User: My target is GTP-dependent dephospho-CoA kinase, and I have a 66-residue minibinder against it. What is the site like?

Target sequence: MDRLPLELPSSLRQEFKSPFGPVYTDVTQFLTDAGRPIIAVGDIVTYHLQTVDYTPAVAVIDGQTKRESVDETVKAALSKHNKRIDVENQPGTISIALLEALQTAVETPESVMIVVDGEEDLATLPAVLVARPGGTVVYGQPDQGMVRIAVTPETKITMSRLLKRMDGDAAAAFDRLGVDRSGDKK

Starting binder: ETDAEYYFRMYRKNMRNFFRVGRRYDEVKAENPPDAASQMKWLAFTMEYYFMIAMKFYAQYLKALQ

Here is the predicted structure of the unmutated complex.
């Protein structure tokens, strides 16, 4: 019996107060520096990319909506992405559905929007693990800017260590991502 | 919760965030740290985002009243 979802212990919250990479306030400069493919985590960073007509390979958003007819911004973003995956992810967790959606999205040639009912911000951890080396994960640091995480063996090791410190079965989480603990494809 | 109540609640949530970020903008301007211009640029863009979303929810709220 898998102990999933993973749950964020209070002792780990301090690790997320500092950015995991360089912080950008200019989306054009971010795009100049960022390797492809890009996985965007969060509504605000996804919105910033849209303002310069850039579609990331994967976007993970909640859209601030629990009703399908509501958010024209999400609808506009979806019209630019070829595929949509809907998942549930309770606050402070990494769900099975989110892990499987990230694995599916990175294997999908078309752009993918993952729409999260709940909170999406912890998706940054498994996103780095599943992402192709040379790519980028971008997320928002509250009130500071867009954080660029270059996907490297070193950043995958950092995220693997954080994932293992969450409550739950990290081995099961790596399996659902289709990667080993170093983030290498199984 | 009715659609109108949901849309109004989401409008208020985003307006609250708009004003919160606006207060942070004013604080940064007054403190004038070495990177004030960079921080204010990001905060202004974030305010724009929250305001845009709030106005979309308000429009949906008005439609739901009809």
């Amino acid at each position: 019996m898998d102990r999933l979802p993973l749950e964020l212990p209070s002792s780990l919250r301090q690790e997320f107060k500092s950015p995991f990479g360089p912080v950008y306030t200019d989306v054009t400069q971010f795009l100049t520096d960022a390797g492809r493919p890009i996985i965007a985590v969060g509504d605000i960073v996804t919105y910033h990319l849209q303002t310069v007509d850039y579609t990331p390979a994967v976007a993970v958003i909640d859209g601030q909506t629990k009703r399908e007819s509501v958010d024209e911004t999400v609808k506009a973003a979806l019209s630019k992405h070829n595929k949509r995956i809907d998942v549930e992810n309770q606050p402070g967790t990494i769900s099975i559905a989110l892990l499987e959606a990230l694995q599916t999205a990175v294997e999908t040639p078309e752009s993918v929007m993952i729409v999260v009912d709940g909170e999406e911000d912890l998706a940054t951890l498994p996103a780095v693990l599943v992402a192709r080396p040379g790519g980028t994960v971008v997320y928002g640091q509250p009130d500071q800017g867009m954080v660029r995480i270059a996907v490297t063996p070193e950043t995958k090791i950092t995220m693997s260590r954080l994932l293992k410190r969450m409550d739950g079965d990290a081995a099961a989480a790596f399996d659902r991502l289709g990667v080993d603990r170093s983030g290498d494809k199984k | 919760e009715t659609d109108a109540e949901y849309y109004f609640r989401m409008y208020r949530k985003n307006m609250r965030n708009f004003f919160r970020v606006g207060r942070r903008y004013d604080e940064v301007k007054a403190e004038n740290p070495p990177d004030a211009a960079s921080q204010m640029k990001w905060l202004a863009f974030t305010m724009e985002y929250y305001f845009m979303i709030a106005m979309k929810f308000y429009a949906q709220y008005l439609k739901a009243l009809q």

Reply: The target's site combines a helical surface, including I44, Y47, H48 and V70, with a strand around G145 and polar loops carrying T25, R67 and D143. Both binder helices face it. The structures are models, so every effect on binding is a prediction, not a measurement.

User: Predict how complex formation responds to two binder replacements, W to Q at position 42 and L to H at position 43.

Reply: It is predicted to be strongly disfavoured. On the binder's second helix, W42 nestles among target T25, I44, H48 and the stretch from D143 to M146, while L43 touches target D143. The mutant cannot be placed reliably, so its contacts are unknown. Losing the large ring is a plausible cause, but this pair cannot separate the replacements. The start remains the running best.

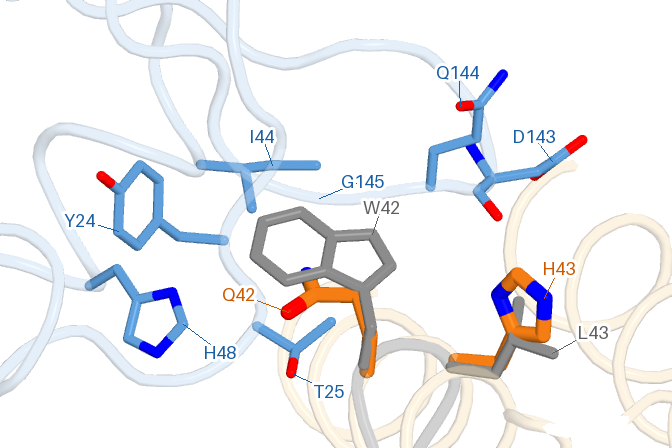
W to Q at position 42 and L to H at position 43, with old side chains gray, new ones orange, and target residues, including T25, H48 and D143, blue. The close-ups each come from a single predicted structure, whose polar contacts are dashed; the text goes by what most predictions agree on, which may be fewer bonds.

User: Are D to M at position 3 and Y to F at position 7 likely to make the binder stickier?

Reply: No, binding is likely about unchanged, and neither is kept. On the first helix, M3 still touches target R67 but cannot form D3's salt bridge. F7 gives up Y7's hydrogen bond to target S69 and its contact with V70. These interactions seem to add little.

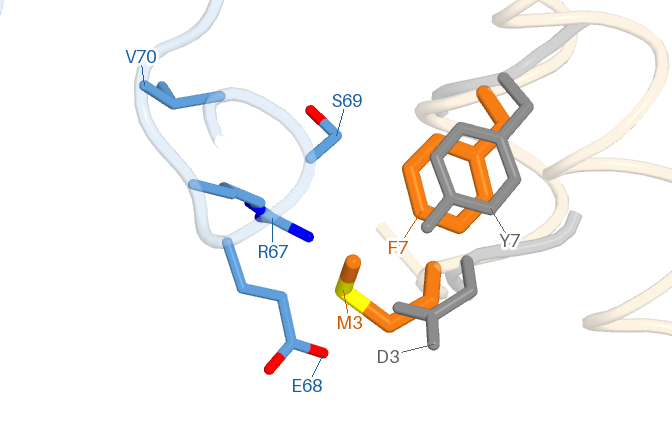
D to M at position 3 and Y to F at position 7, near target R67, S69 and V70.

User: Is the binder improved by Y to N at position 49?

Reply: It appears not; predicted binding hardly changes, so Y49 stays. This second-helix tyrosine lies against target I44 and Y47, whereas asparagine keeps only I44. Contacts shift elsewhere too, appearing at target P142 and disappearing at E72, so gains may offset losses.

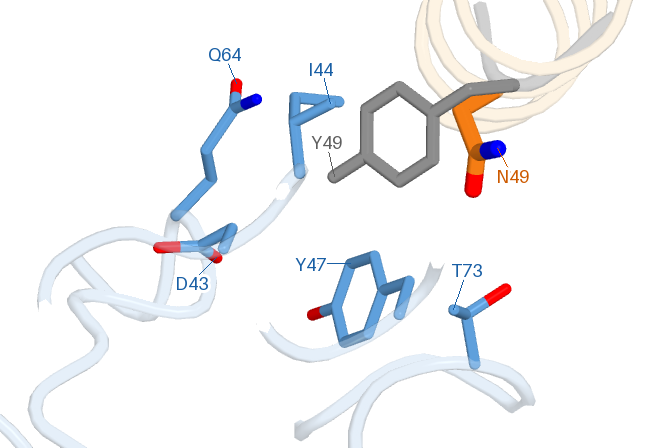
Y to N at position 49, beside target I44 and Y47.

User: If the binder carried Y to F at position 6 and Y to W at position 49, would binding get stronger?

Reply: Yes, it is predicted to strengthen, and this mutant becomes the running best. W49 retains target I44 and Y47 and also reaches D43 and L78. On the first helix, position 6 shifts from target R67 to T65 and K66. The broader indole may cover the helical surface better, though either replacement could be responsible.

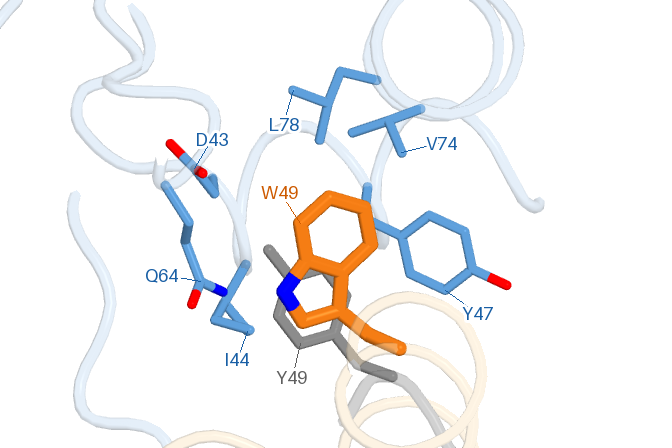
Y to W at position 49, among target D43, I44, Y47 and L78.

User: Tell me what E to K at position 1 and R to Q at position 20 do to affinity.

Reply: They leave predicted affinity about level with the running best and are set aside. At the binder's tip, E1's salt bridge to target K66 disappears, and K1 finds no lasting partner. On the first helix, Q20 only grazes target D143, where R20 forms a salt bridge. Neither charge pair looks essential, perhaps because water competes for them.

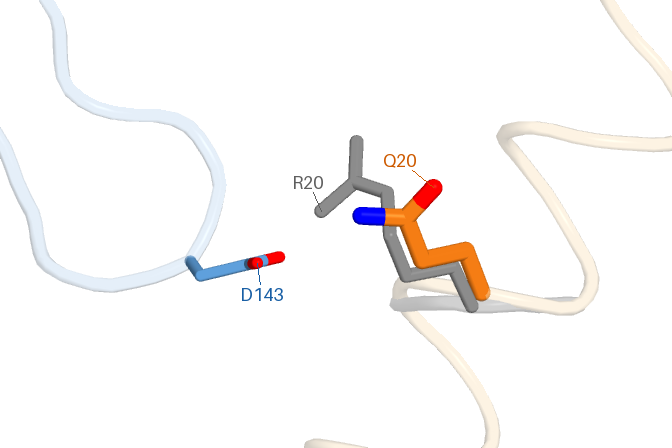
R to Q at position 20, near target D143.

User: Predict the effect on complex formation of L to H at position 43 alone.

Reply: Complex formation is predicted to be favoured, and H43 joins the running best. Both side chains touch target D143, but a polar imidazole may suit that acidic neighbour better than leucine does. Binder W42 also gains contact with target V27. This points to Q42 as the likely problem in the first mutant.

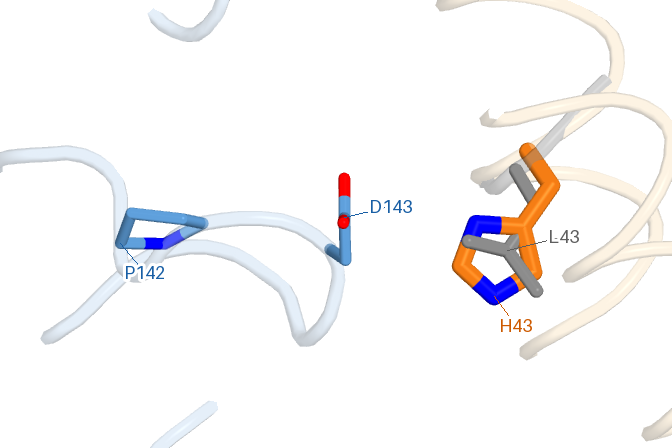
L to H at position 43, beside target P142 and D143.

User: Are F to V at position 45 and I to V at position 53 likely to make it stickier?

Reply: Yes, likely stickier, and both are carried forward. Along the second helix, F45 meets target H48 and T51, while V45 meets Y47 and H48. Position 53 touches target V74 either way. Smaller nonpolar side chains may let the helix settle more comfortably, but their separate shares are unknown.

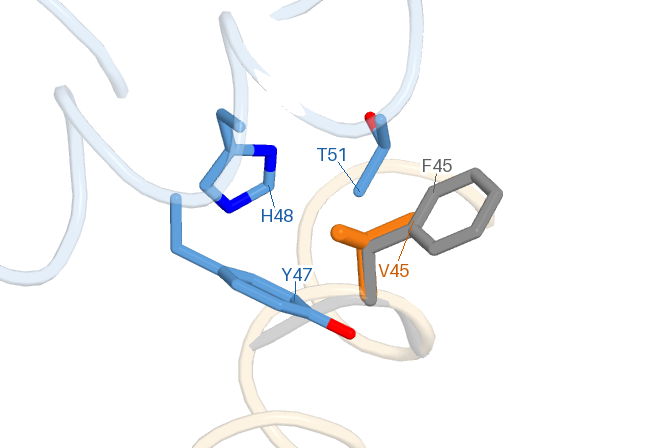
F to V at position 45, near target Y47, H48 and T51.

User: Is the binder improved by F to L at position 6 and V to N at position 45?

Reply: It appears not; predicted binding worsens, and the running best stands. F6 spans target T65, K66 and R67, but L6 reaches only R67. N45 keeps target H48 and loses Y47. Either removing the ring or putting a polar amide in a packing position could explain the drop.

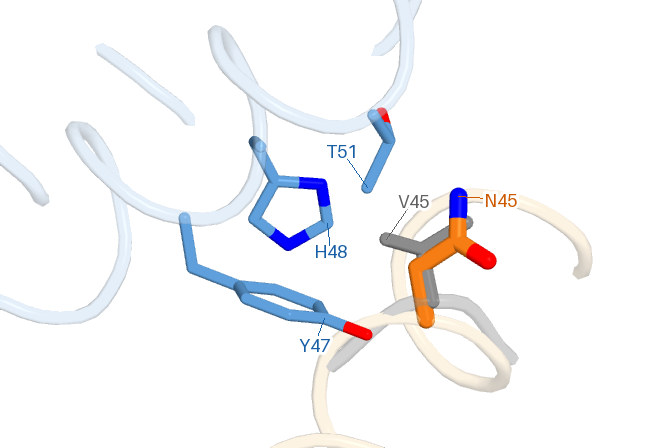
V to N at position 45, near target Y47, H48 and T51.

User: With W to Y at position 42, would binding get stronger?

Reply: No, it is expected to stay about the same, so W42 remains. Tyrosine preserves the contacts with target T25, V27, H48 and G145, missing only M146, and binder E1 gains a salt bridge to target R67. Another large aromatic ring seems able to do much the same job.

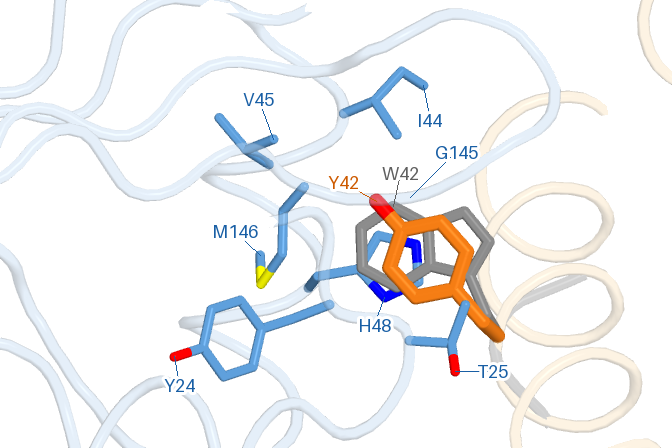
W to Y at position 42, among target T25, H48, G145 and M146.

User: Tell me what E to D at position 48 does to affinity.

Reply: It leaves modelled affinity essentially unchanged, and E48 is retained. This second-helix glutamate rests against target Y47 and hydrogen bonds to it, while the shorter aspartate scarcely reaches it. That bond appears dispensable.

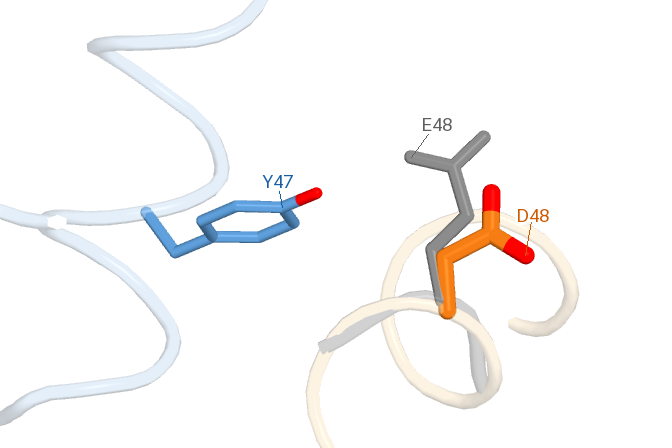
E to D at position 48, beside target Y47.

User: Predict the outcome for complex formation of R to Y at position 24 and W to R at position 42.

Reply: It is predicted to be heavily disfavoured, so neither is adopted. Position 24, on the first helix, touches target D143 before and after. R42 hydrogen bonds to the backbone of target D143 and Q144 but loses the nonpolar V27 and M146. Binder H43 also leaves target D143, and binder S38 loses its bond to the target's D26 backbone. A flexible, charged chain probably substitutes poorly for the ring, although Y24 may contribute.

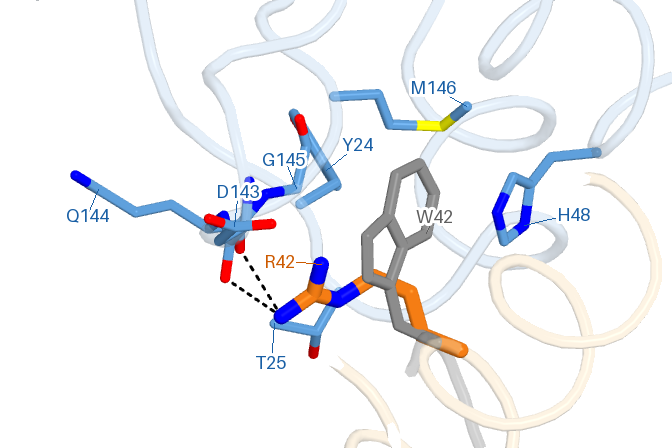
W to R at position 42, among target T25, H48, D143, Q144 and M146.

User: Is K to Q at position 56 likely to make the binder stickier?

Reply: No, likely unchanged, and K56 stays. Both side chains lean from the second helix onto target T73, which suggests this contact does not need a positive charge.

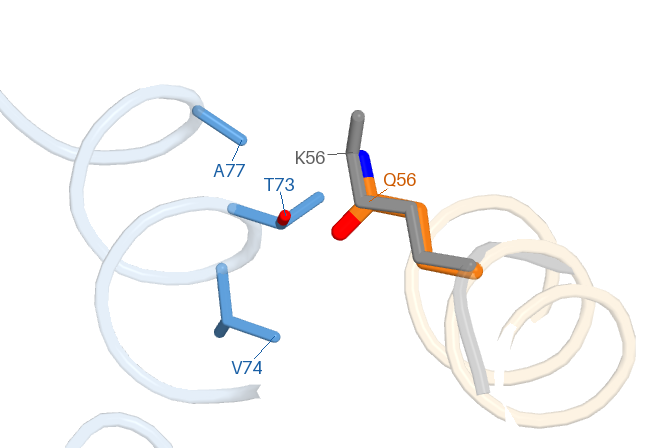
K to Q at position 56, near target T73, V74 and A77.

User: Is the binder improved by Q to N at position 39 and W to Q at position 42?

Reply: It appears not; predicted binding worsens sharply, and both are dropped. Position 39, on the second helix, keeps touching target T25. Q42 also keeps T25 and hydrogen bonds to the target's Q144 backbone, but loses V27, H48, G145 and M146. Binder N14 loses its hydrogen bond to target Q64 as well. N39 is not tested alone, yet the pattern again suggests that polar bonds cannot replace aromatic packing at position 42.

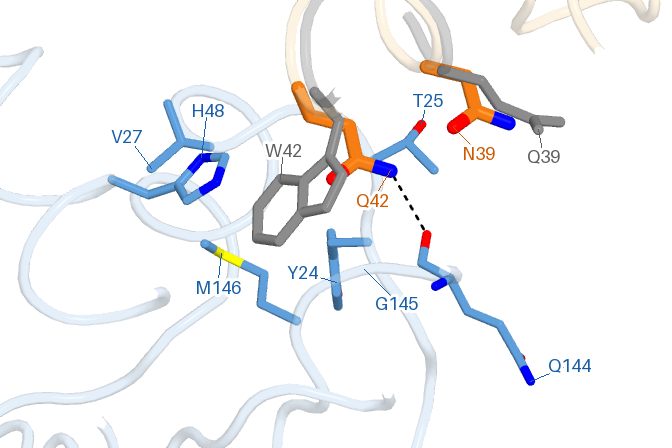
Q to N at position 39 and W to Q at position 42, near target T25, V27, H48 and Q144.

User: If the binder carried F to Y at position 6, would binding get stronger?

Reply: No, computed binding stays about the same, and F6 is kept. The restored tyrosine touches target R67 without phenylalanine's contacts to T65 and K66. Since this reversal matters so little, W49 probably accounts for the gain when positions 6 and 49 change together.

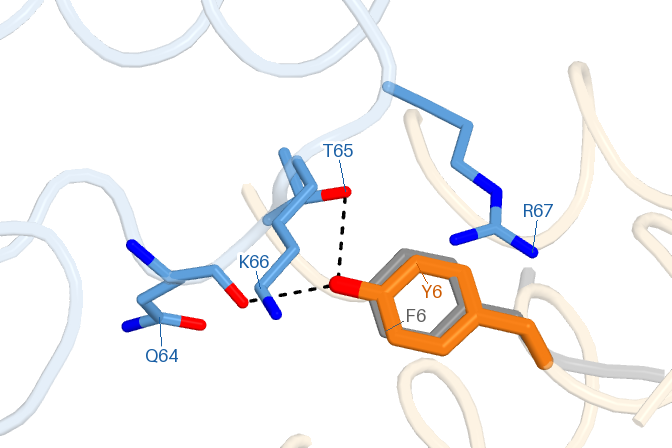
F to Y at position 6, beside target T65, K66 and R67.

User: Tell me what R to M at position 20 and S to R at position 38 do to affinity.

Reply: They lower predicted affinity, so the running best holds. M20 loses the salt bridge to target D143 and only brushes it, and binder H43 loses that contact too. On the second helix, S38 hydrogen bonds to target T25 and the D26 backbone, whereas R38 merely rests against D26. Because glutamine seems tolerated at position 20, losing the small serine is the likelier cause, though that is not isolated.

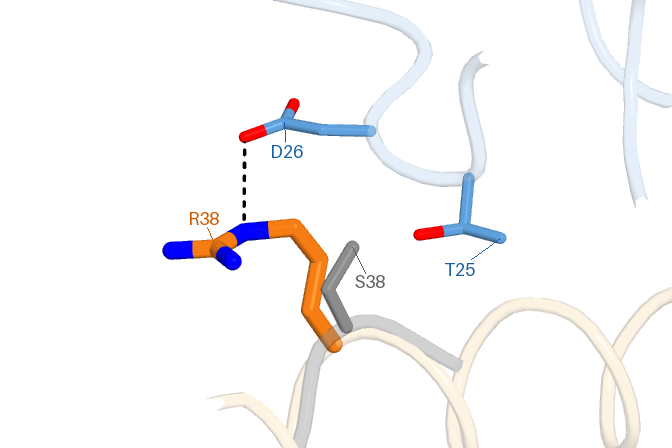
S to R at position 38, beside target T25 and D26.

User: Which design is best overall, and what does this target want from a binder?

Reply: The best is: ETDAEFYFRMYRKNMRNFFRVGRRYDEVKAENPPDAASQMKWHAVTMEWYFMVAMKFYAQYLKALQ

It differs from the start by F6, H43, V45, W49 and V53. It is predicted to bind far better, with a confidently modelled interface.

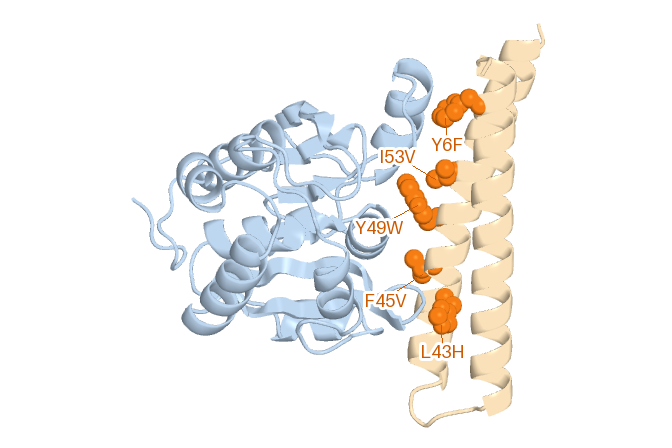
The whole final complex, with the target pale blue, the binder pale orange, and side chains that differ from the start as orange spheres.

The predictions favour an interface carried mainly by the binder's second helix. Position 42 wants a large aromatic, tryptophan or tyrosine, against target T25, V27, H48 and G145. Tryptophan is preferred at position 49, spanning target I44, Y47 and L78, and histidine outperforms leucine at position 43, beside target D143. Small nonpolar valines at positions 45 and 53 are favoured as a pair. Serine at position 38 and an aromatic at position 6 look worth keeping, though that evidence comes from paired replacements.

The models argue most strongly against glutamine or arginine at position 42, and more tentatively against asparagine at position 45 or bulky arginine at position 38. The replacements tried at binder positions 1, 3, 7, 48 and 56 make little predicted difference, suggesting that well-fitted packing at the centre matters more here than the surrounding salt bridges.